Reshaping a nanobody against an HPt domain-containing protein

The target, an HPt domain-containing protein from Roseobacteraceae: MIHETQGLPGVDRIQTRFLDMLKDRQATIANLALGAWEGDTVEDINESLTQARGILHQIAATAGSISFDDLGATARACGLKIDDHLKGPDADLALCPGELVLYMDHFVQSCGALIEQHPQLVRV

The starting nanobody (VHH): QVQLQESGGGLVQAGGSLRLSCAASGTGFTVNVMGWYRQAPGKEREFVATINTGGRTKYADSVKGRFTISRDNAKNTVYLQMNSLKPEDTAVYYCAVFVDLRGAPLPLRFYWGQGTQVTVSS

This is the structural model for those sequences.
Amino acid sequence: MIHETQGLPGVDRIQTRFLDMLKDRQATIANLALGAWEGDTVEDINESLTQARGILHQIAATAGSISFDDLGATARACGLKIDDHLKGPDADLALCPGELVLYMDHFVQSCGALIEQHPQLVRV
Amino acid sequence: QVQLQESGGGLVQAGGSLRLSCAASGTGFTVNVMGWYRQAPGKEREFVATINTGGRTKYADSVKGRFTISRDNAKNTVYLQMNSLKPEDTAVYYCAVFVDLRGAPLPLRFYWGQGTQVTVSS
Repeated sequence: MIHETQGLPGVDRIQTRFLDMLKDRQATIANLALGAWEGDTVEDINESLTQARGILHQIAATAGSISFDDLGATARACGLKIDDHLKGPDADLALCPGELVLYMDHFVQSCGALIEQHPQLVRV
Repeated sequence: QVQLQESGGGLVQAGGSLRLSCAASGTGFTVNVMGWYRQAPGKEREFVATINTGGRTKYADSVKGRFTISRDNAKNTVYLQMNSLKPEDTAVYYCAVFVDLRGAPLPLRFYWGQGTQVTVSS
């Protein structure tokens, strides 16, 4: 496999800024998933999920325009699952569905994979 | 790497008991929250119980008073004591853990086990 590294960025500065922000957003979403899973009250669980939904919607709105279409689709799917839970009958329960935690974890892993695919863009 | 090994499932009569175990093994991690989820045929995976590092527990209403989650931090092992089992408890039970991976770019990660079958007969 031929690996292209430098001499030509190959990527817009907007992609670099997106990936830099994605590192923080990825970590924030992972912590919000843990908070929802551990949460003791409906209010704490749903606040964690709502914050994660907000981040996911921002990512879904922008990733496709900078050629990160797969990540954008994954963010959209995860955000819709959160919306379904919050609008559904289980939103009054002090528990987070396991499937929802899996969707959030899958998105976090997709962020990591994307960052690894573009090492020339990600600042240390 | 983190690997999860569940055990303790099987066939039991209604009213019986089973004890599930799940050990997290490998190097380069610290276990955070541990828990159990289950999935019955044709249904979504549902929360059963969690336990944090300090021993605080949380249970689904459907299992409160019948199931007890516990952990052994020295062995990175979580247990689920299931008493007064009912046919509706029949499911594949999955161990789940959040771990902190030392040295990884994303230090907090979620792992699932392969599942262990619990079948409760009438």

Residues are numbered sequentially along each chain, not by an antibody scheme. Every structure here is computed, and every statement about binding is a prediction drawn from a modeled interface rather than a measurement.

The site is mostly helical. One stretch of the target presents Q26, A30, N31, A33, L34, W37 and E38, and another presents G98, E99, V101, L102, D105, V108, Q109 and G112. Loop residues G39, D40 and A94 through P97 complete the surface.

In the starting model, binder V33, Y37, T50, A96, F98 and F110 gather around target W37. The binder's CDR3 loop touches both helical stretches, while in CDR2, R56 forms a salt bridge with target D40 and K58 hydrogen-bonds to the target's loop backbone. Each variant is built on the working design, the best so far, and compared with it.

Variant 1. If G35D, F98Y and R109T are engineered into the starting binder, the target is predicted to find it a looser partner. Originally, binder G35 in CDR1 grazes target W37, while in CDR3, F98 rests against target A33, L34 and W37, and R109 hydrogen-bonds to target Q109. The variant has no reliable pose, so its contacts are unknown. A carboxylate and a hydroxyl may be costly in a hydrophobic patch, and threonine lacks arginine's reach, but no single substitution can be blamed. The starting binder remains the working design.

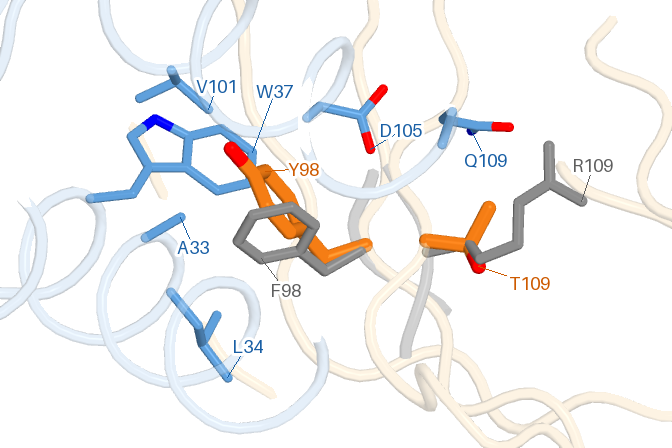
F98Y and R109T laid onto the earlier design's pose, with old side chains gray, new ones orange, and target A33, L34, W37, V101, D105 and Q109 blue. Throughout, dashed lines are the polar contacts of just the one model drawn; the text goes by what most predictions agree on, which may be fewer bonds.

Variant 2. The F110K variant is expected to bind the target less tightly than the working design. Binder F110, in CDR3, lies against target W37, V101 and D105, and its backbone hydrogen-bonds to that aspartate. With lysine, the model cannot place the binder confidently. A positive charge near target D105 looks attractive, but a flexible, charged chain is probably a poor replacement for a ring among hydrophobic neighbors. F110 stays.

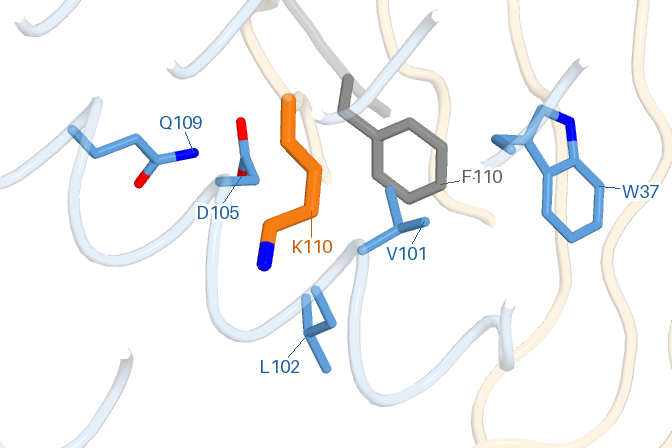
F110K with target W37, V101, L102, D105 and Q109.

Variant 3. Should R56I, F98M and F110L be made, predicted recognition of the target will deteriorate. Isoleucine cannot reproduce the salt bridge from binder R56 to target D40, and the other substitutions remove both phenyl rings beside target W37. No dependable arrangement emerges, and the lost charge cannot be separated from the altered packing. All three are discarded.

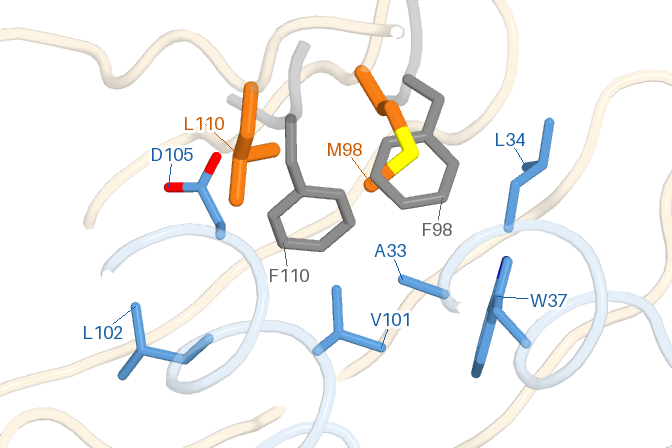
F110L and F98M with target A33, L34, W37, V101, L102 and D105.

Variant 4. With R109Y engineered in, the target is expected to find the binder a looser partner. Binder R109 both leans on target Q109 and hydrogen-bonds to it, whereas the tyrosine variant's placement is uncertain. Tyrosine can also donate a hydrogen bond, but it is rigid and neutral, which may suit this polar part of the helix less well. Arginine is retained.

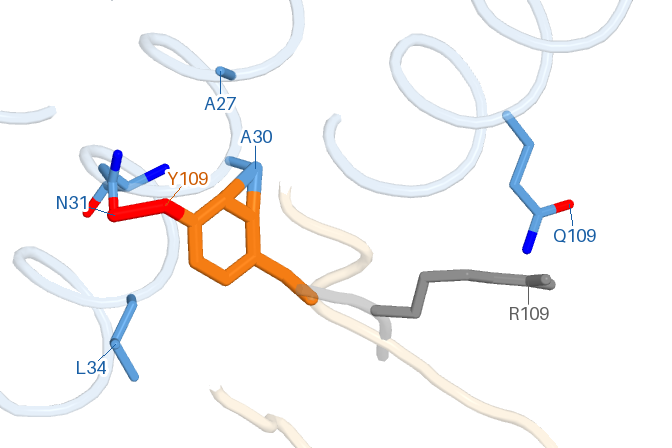
R109Y with target A27, A30, N31, L34 and Q109.

Variant 5. The L106I variant is predicted to bind far more tightly than the working design. In CDR3, leucine touches target Q26 and V108, while isoleucine touches target Q26 and G112. Elsewhere, binder Y37 gains a hydrogen bond to the backbone of target C96. The two side chains are isomers, so shape is the likely explanation: branching nearer the backbone may seat the loop better against the shallow surface a glycine leaves on a helix. L106I joins the working design.

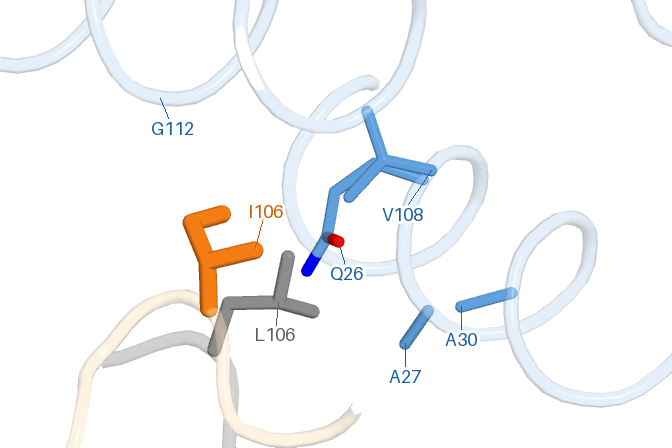
L106I with target Q26, A27, A30, V108 and G112.

Variant 6. Should I106E, R109H and F110V be made, modeled recognition will deteriorate sharply. In the working design, binder I106 meets target Q26 and G112, R109 now forms a salt bridge with target D105, and F110 extends its contacts to target L102. The variant finds no convincing pose. It adds a negative charge, largely removes a positive one and shrinks a hydrophobic side chain, any of which could be responsible. None is kept.

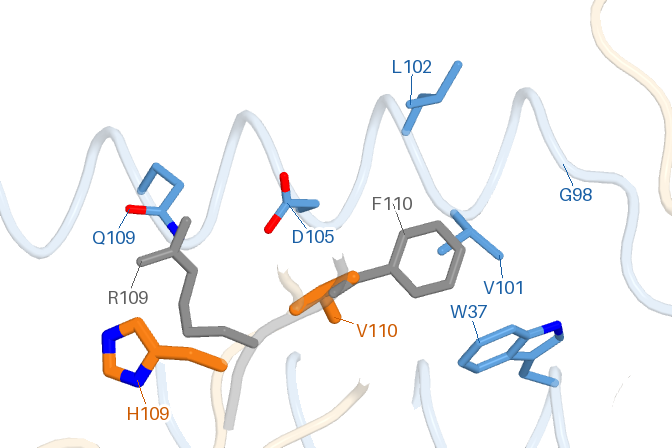
F110V and R109H with target W37, G98, V101, L102, D105 and Q109.

Variant 7. If G35S is introduced, the target is predicted to find the binder a much looser partner. Binder G35 only brushes target W37, yet with serine the complex can no longer be modeled with confidence. One plausible reason is that the hydroxyl ends up beside the tryptophan, stripped of water and without a hydrogen-bond partner. The working design is unchanged.

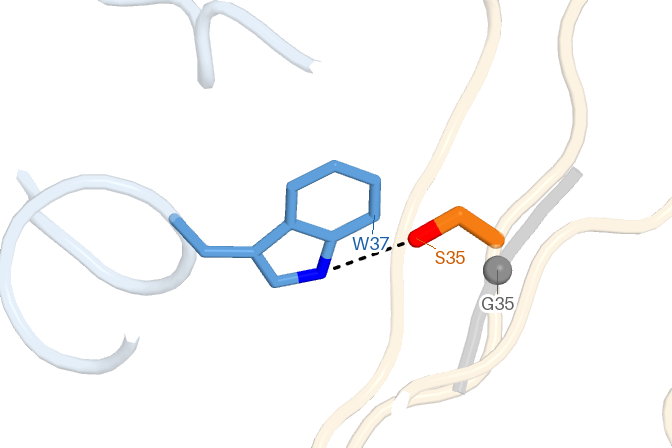
G35S with target W37.

Variant 8. The F98V variant is expected to bind far less tightly than the working design. Binder F98 now spans target A33, L34, W37 and V101, of which valine reaches only L34 and W37. Binder K58 loses its hydrogen bond to target A94, I106 leaves target G112, and the F110 backbone releases target D105. A new salt bridge from binder E44 to target K81 does not compensate. The shorter side chain apparently lets the wider interface shift, and it is not adopted.

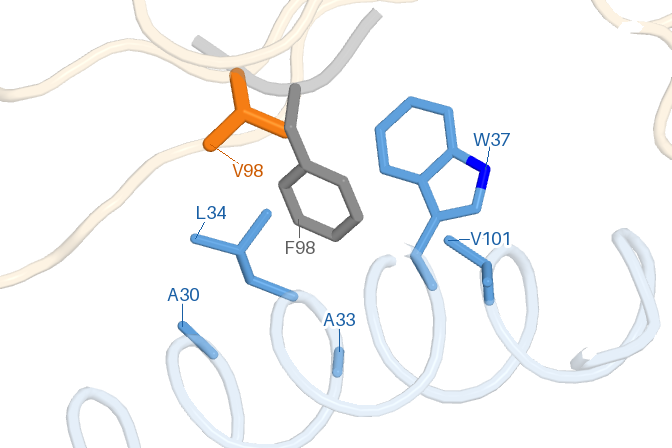
F98V with target A30, A33, L34, W37 and V101.

Variant 9. Should F98A be made, predicted recognition will fall steeply. Of the ring's contacts, alanine preserves only target W37. Again binder I106 parts from target G112 and the F110 backbone loses its bond to target D105, while R109 stops resting on target Q109. These recurring losses suggest that the ring helps position the rest of CDR3. F98 remains.

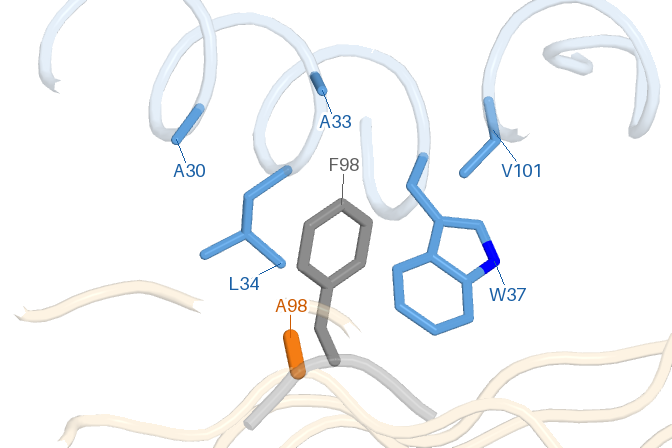
F98A with target A30, A33, L34, W37 and V101.

Variant 10. If F98W is engineered in, the target is expected to find the binder a far looser partner. Phenylalanine fits among target A33, L34, W37 and V101, but tryptophan yields no trustworthy pose. Aromatic character alone seems insufficient, perhaps because the larger indole crowds this space. The substitution is dropped.

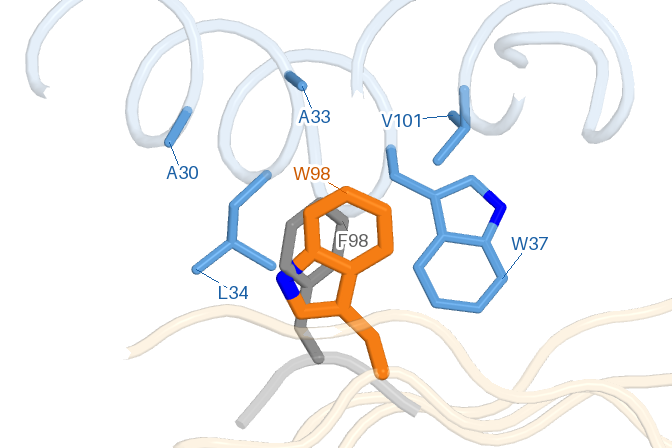
F98W with target A30, A33, L34, W37 and V101.

Variant 11. The F98L variant is predicted to bind much less tightly than the working design. Leucine is chemically compatible with the hydrophobic patch around target L34 and W37, but the model reaches no firm placement. With smaller, larger and branched replacements all faring badly, this position appears to depend on the size and flat shape of phenylalanine, which is retained.

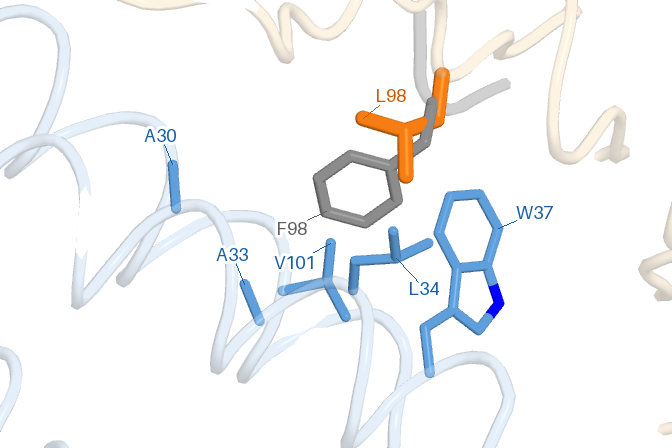
F98L with target A30, A33, L34, W37 and V101.

Variant 12. Should N32L, G35A and D100E be made, predicted recognition will improve. Binder A35 now packs against target W37, which glycine only grazed. In CDR1, L32 touches target L34 as lightly as asparagine did, and CDR3 position 100 has no lasting target contact either way. Binder Y37 gives up its bond to target C96, and T50 leaves target W37. A methyl group may fill a small gap where serine's hydroxyl was unwelcome, but G35A is not tried alone and cannot take the credit. All three substitutions enter the working design.

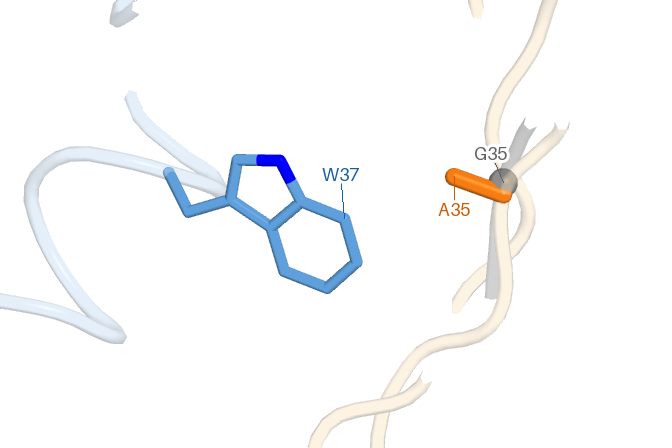
G35A with target W37.

Variant 13. With L32K introduced, the target is predicted to find the binder a much looser partner. Binder L32 makes only glancing contact with target L34, and lysine makes no persistent contact. So small a change in contacts does not explain so large an effect. L32 is kept.

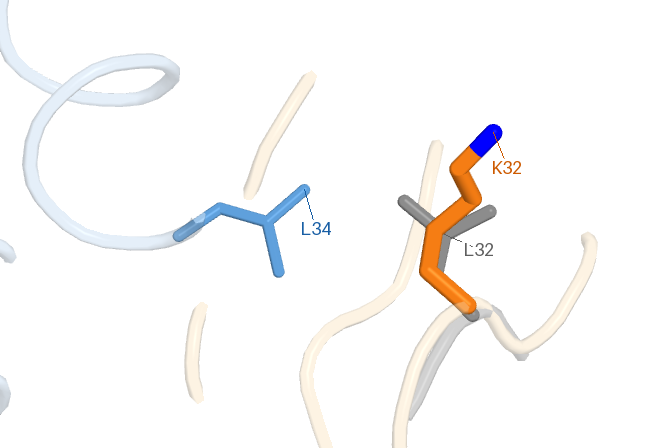
L32K with target L34.

Variant 14. The F110I variant is expected to bind far less tightly than the working design. Phenylalanine covers target W37, V101, L102 and D105, whereas isoleucine keeps only D105 and loses the backbone hydrogen bond. Binder F98 also separates from target V101, I106 leaves target G112, and R109 loses its salt bridge to target D105. Framework residues E44 and R45 gain contacts around target G98, E99 and L102, suggesting that the binder settles differently without the ring. F110 is preserved.

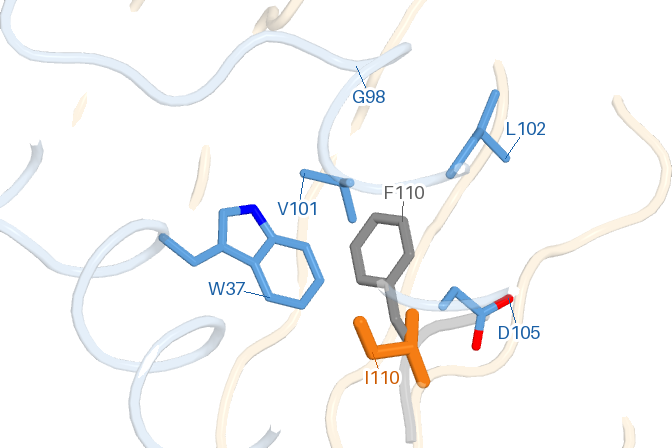
F110I with target W37, G98, V101, L102 and D105.

Variant 15. Should A104S be made, modeled recognition will improve. Neither alanine nor serine at this CDR3 position touches the target consistently, but the backbone of neighboring binder P105 gains a hydrogen bond to target Q26. The benefit is probably indirect, with serine favoring a loop shape that allows this bond. A104S is carried forward.

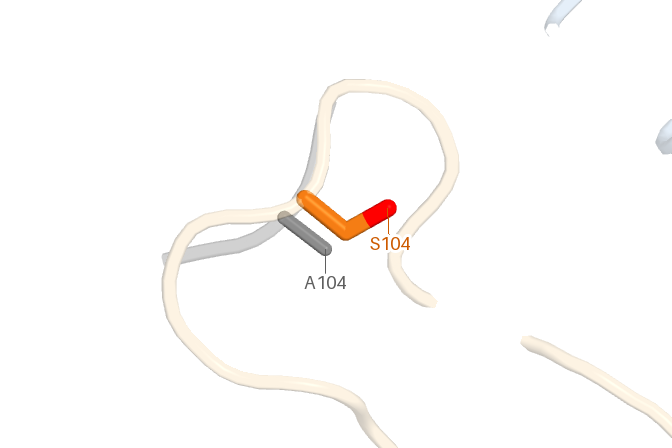
A104S, with no target residue close enough to be drawn.

Variant 16. If R109M is engineered in, the target is predicted to find the binder a far looser partner. Arginine lies along target D105 and Q109 and pairs its charge with the aspartate, while methionine merely skims target V108 and Q109. Binder F98 loses target A33 and V101, and P105 loses its bond to target Q26. In the framework, R45 picks up target L102, but E44 approaches the like-charged target E99. Methionine is also long and flexible, so arginine's charged tip is likely what matters. R109 stays.

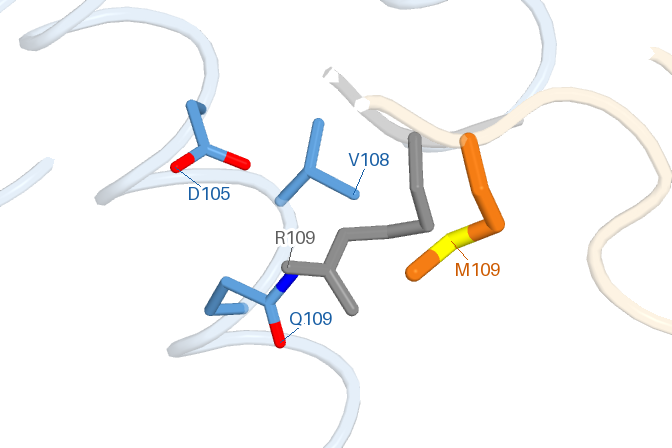
R109M with target D105, V108 and Q109.

The best design overall is variant 15, which carries N32L, G35A, D100E, A104S and L106I. Its interface is modeled with confidence, and it is predicted to bind far more tightly than the starting nanobody.

Its sequence: QVQLQESGGGLVQAGGSLRLSCAASGTGFTVLVMAWYRQAPGKEREFVATINTGGRTKYADSVKGRFTISRDNAKNTVYLQMNSLKPEDTAVYYCAVFVELRGSPIPLRFYWGQGTQVTVSS

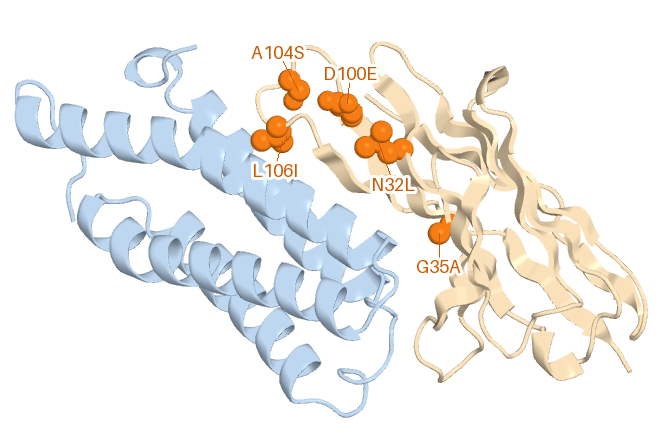
The whole final complex, with the target pale blue, the binder pale orange, and side chains that differ from the start as orange spheres.

Against this target, the predictions favor a binder that surrounds target W37 with closely fitting hydrophobic groups. Phenylalanines at binder positions 98 and 110 carry this core, each touching both helical stretches. Beside them, the models prefer arginine at 109 to pair with target D105, and isoleucine at 106 to lie against target Q26, V108 and G112. Alanine at 35 fits against target W37, though its support comes jointly with L32 and E100, and serine at 104 seems to help through the loop backbone. Binder Y37, R56 and K58 supply polar contacts whose individual worth is untested.

The predictions disfavor replacing either phenylalanine, even with another hydrophobic residue, neutralizing binder position 109, placing a polar group at 35, or putting lysine at 32. They favor keeping the aromatic core and its neighboring salt bridge intact while making small adjustments of shape around them.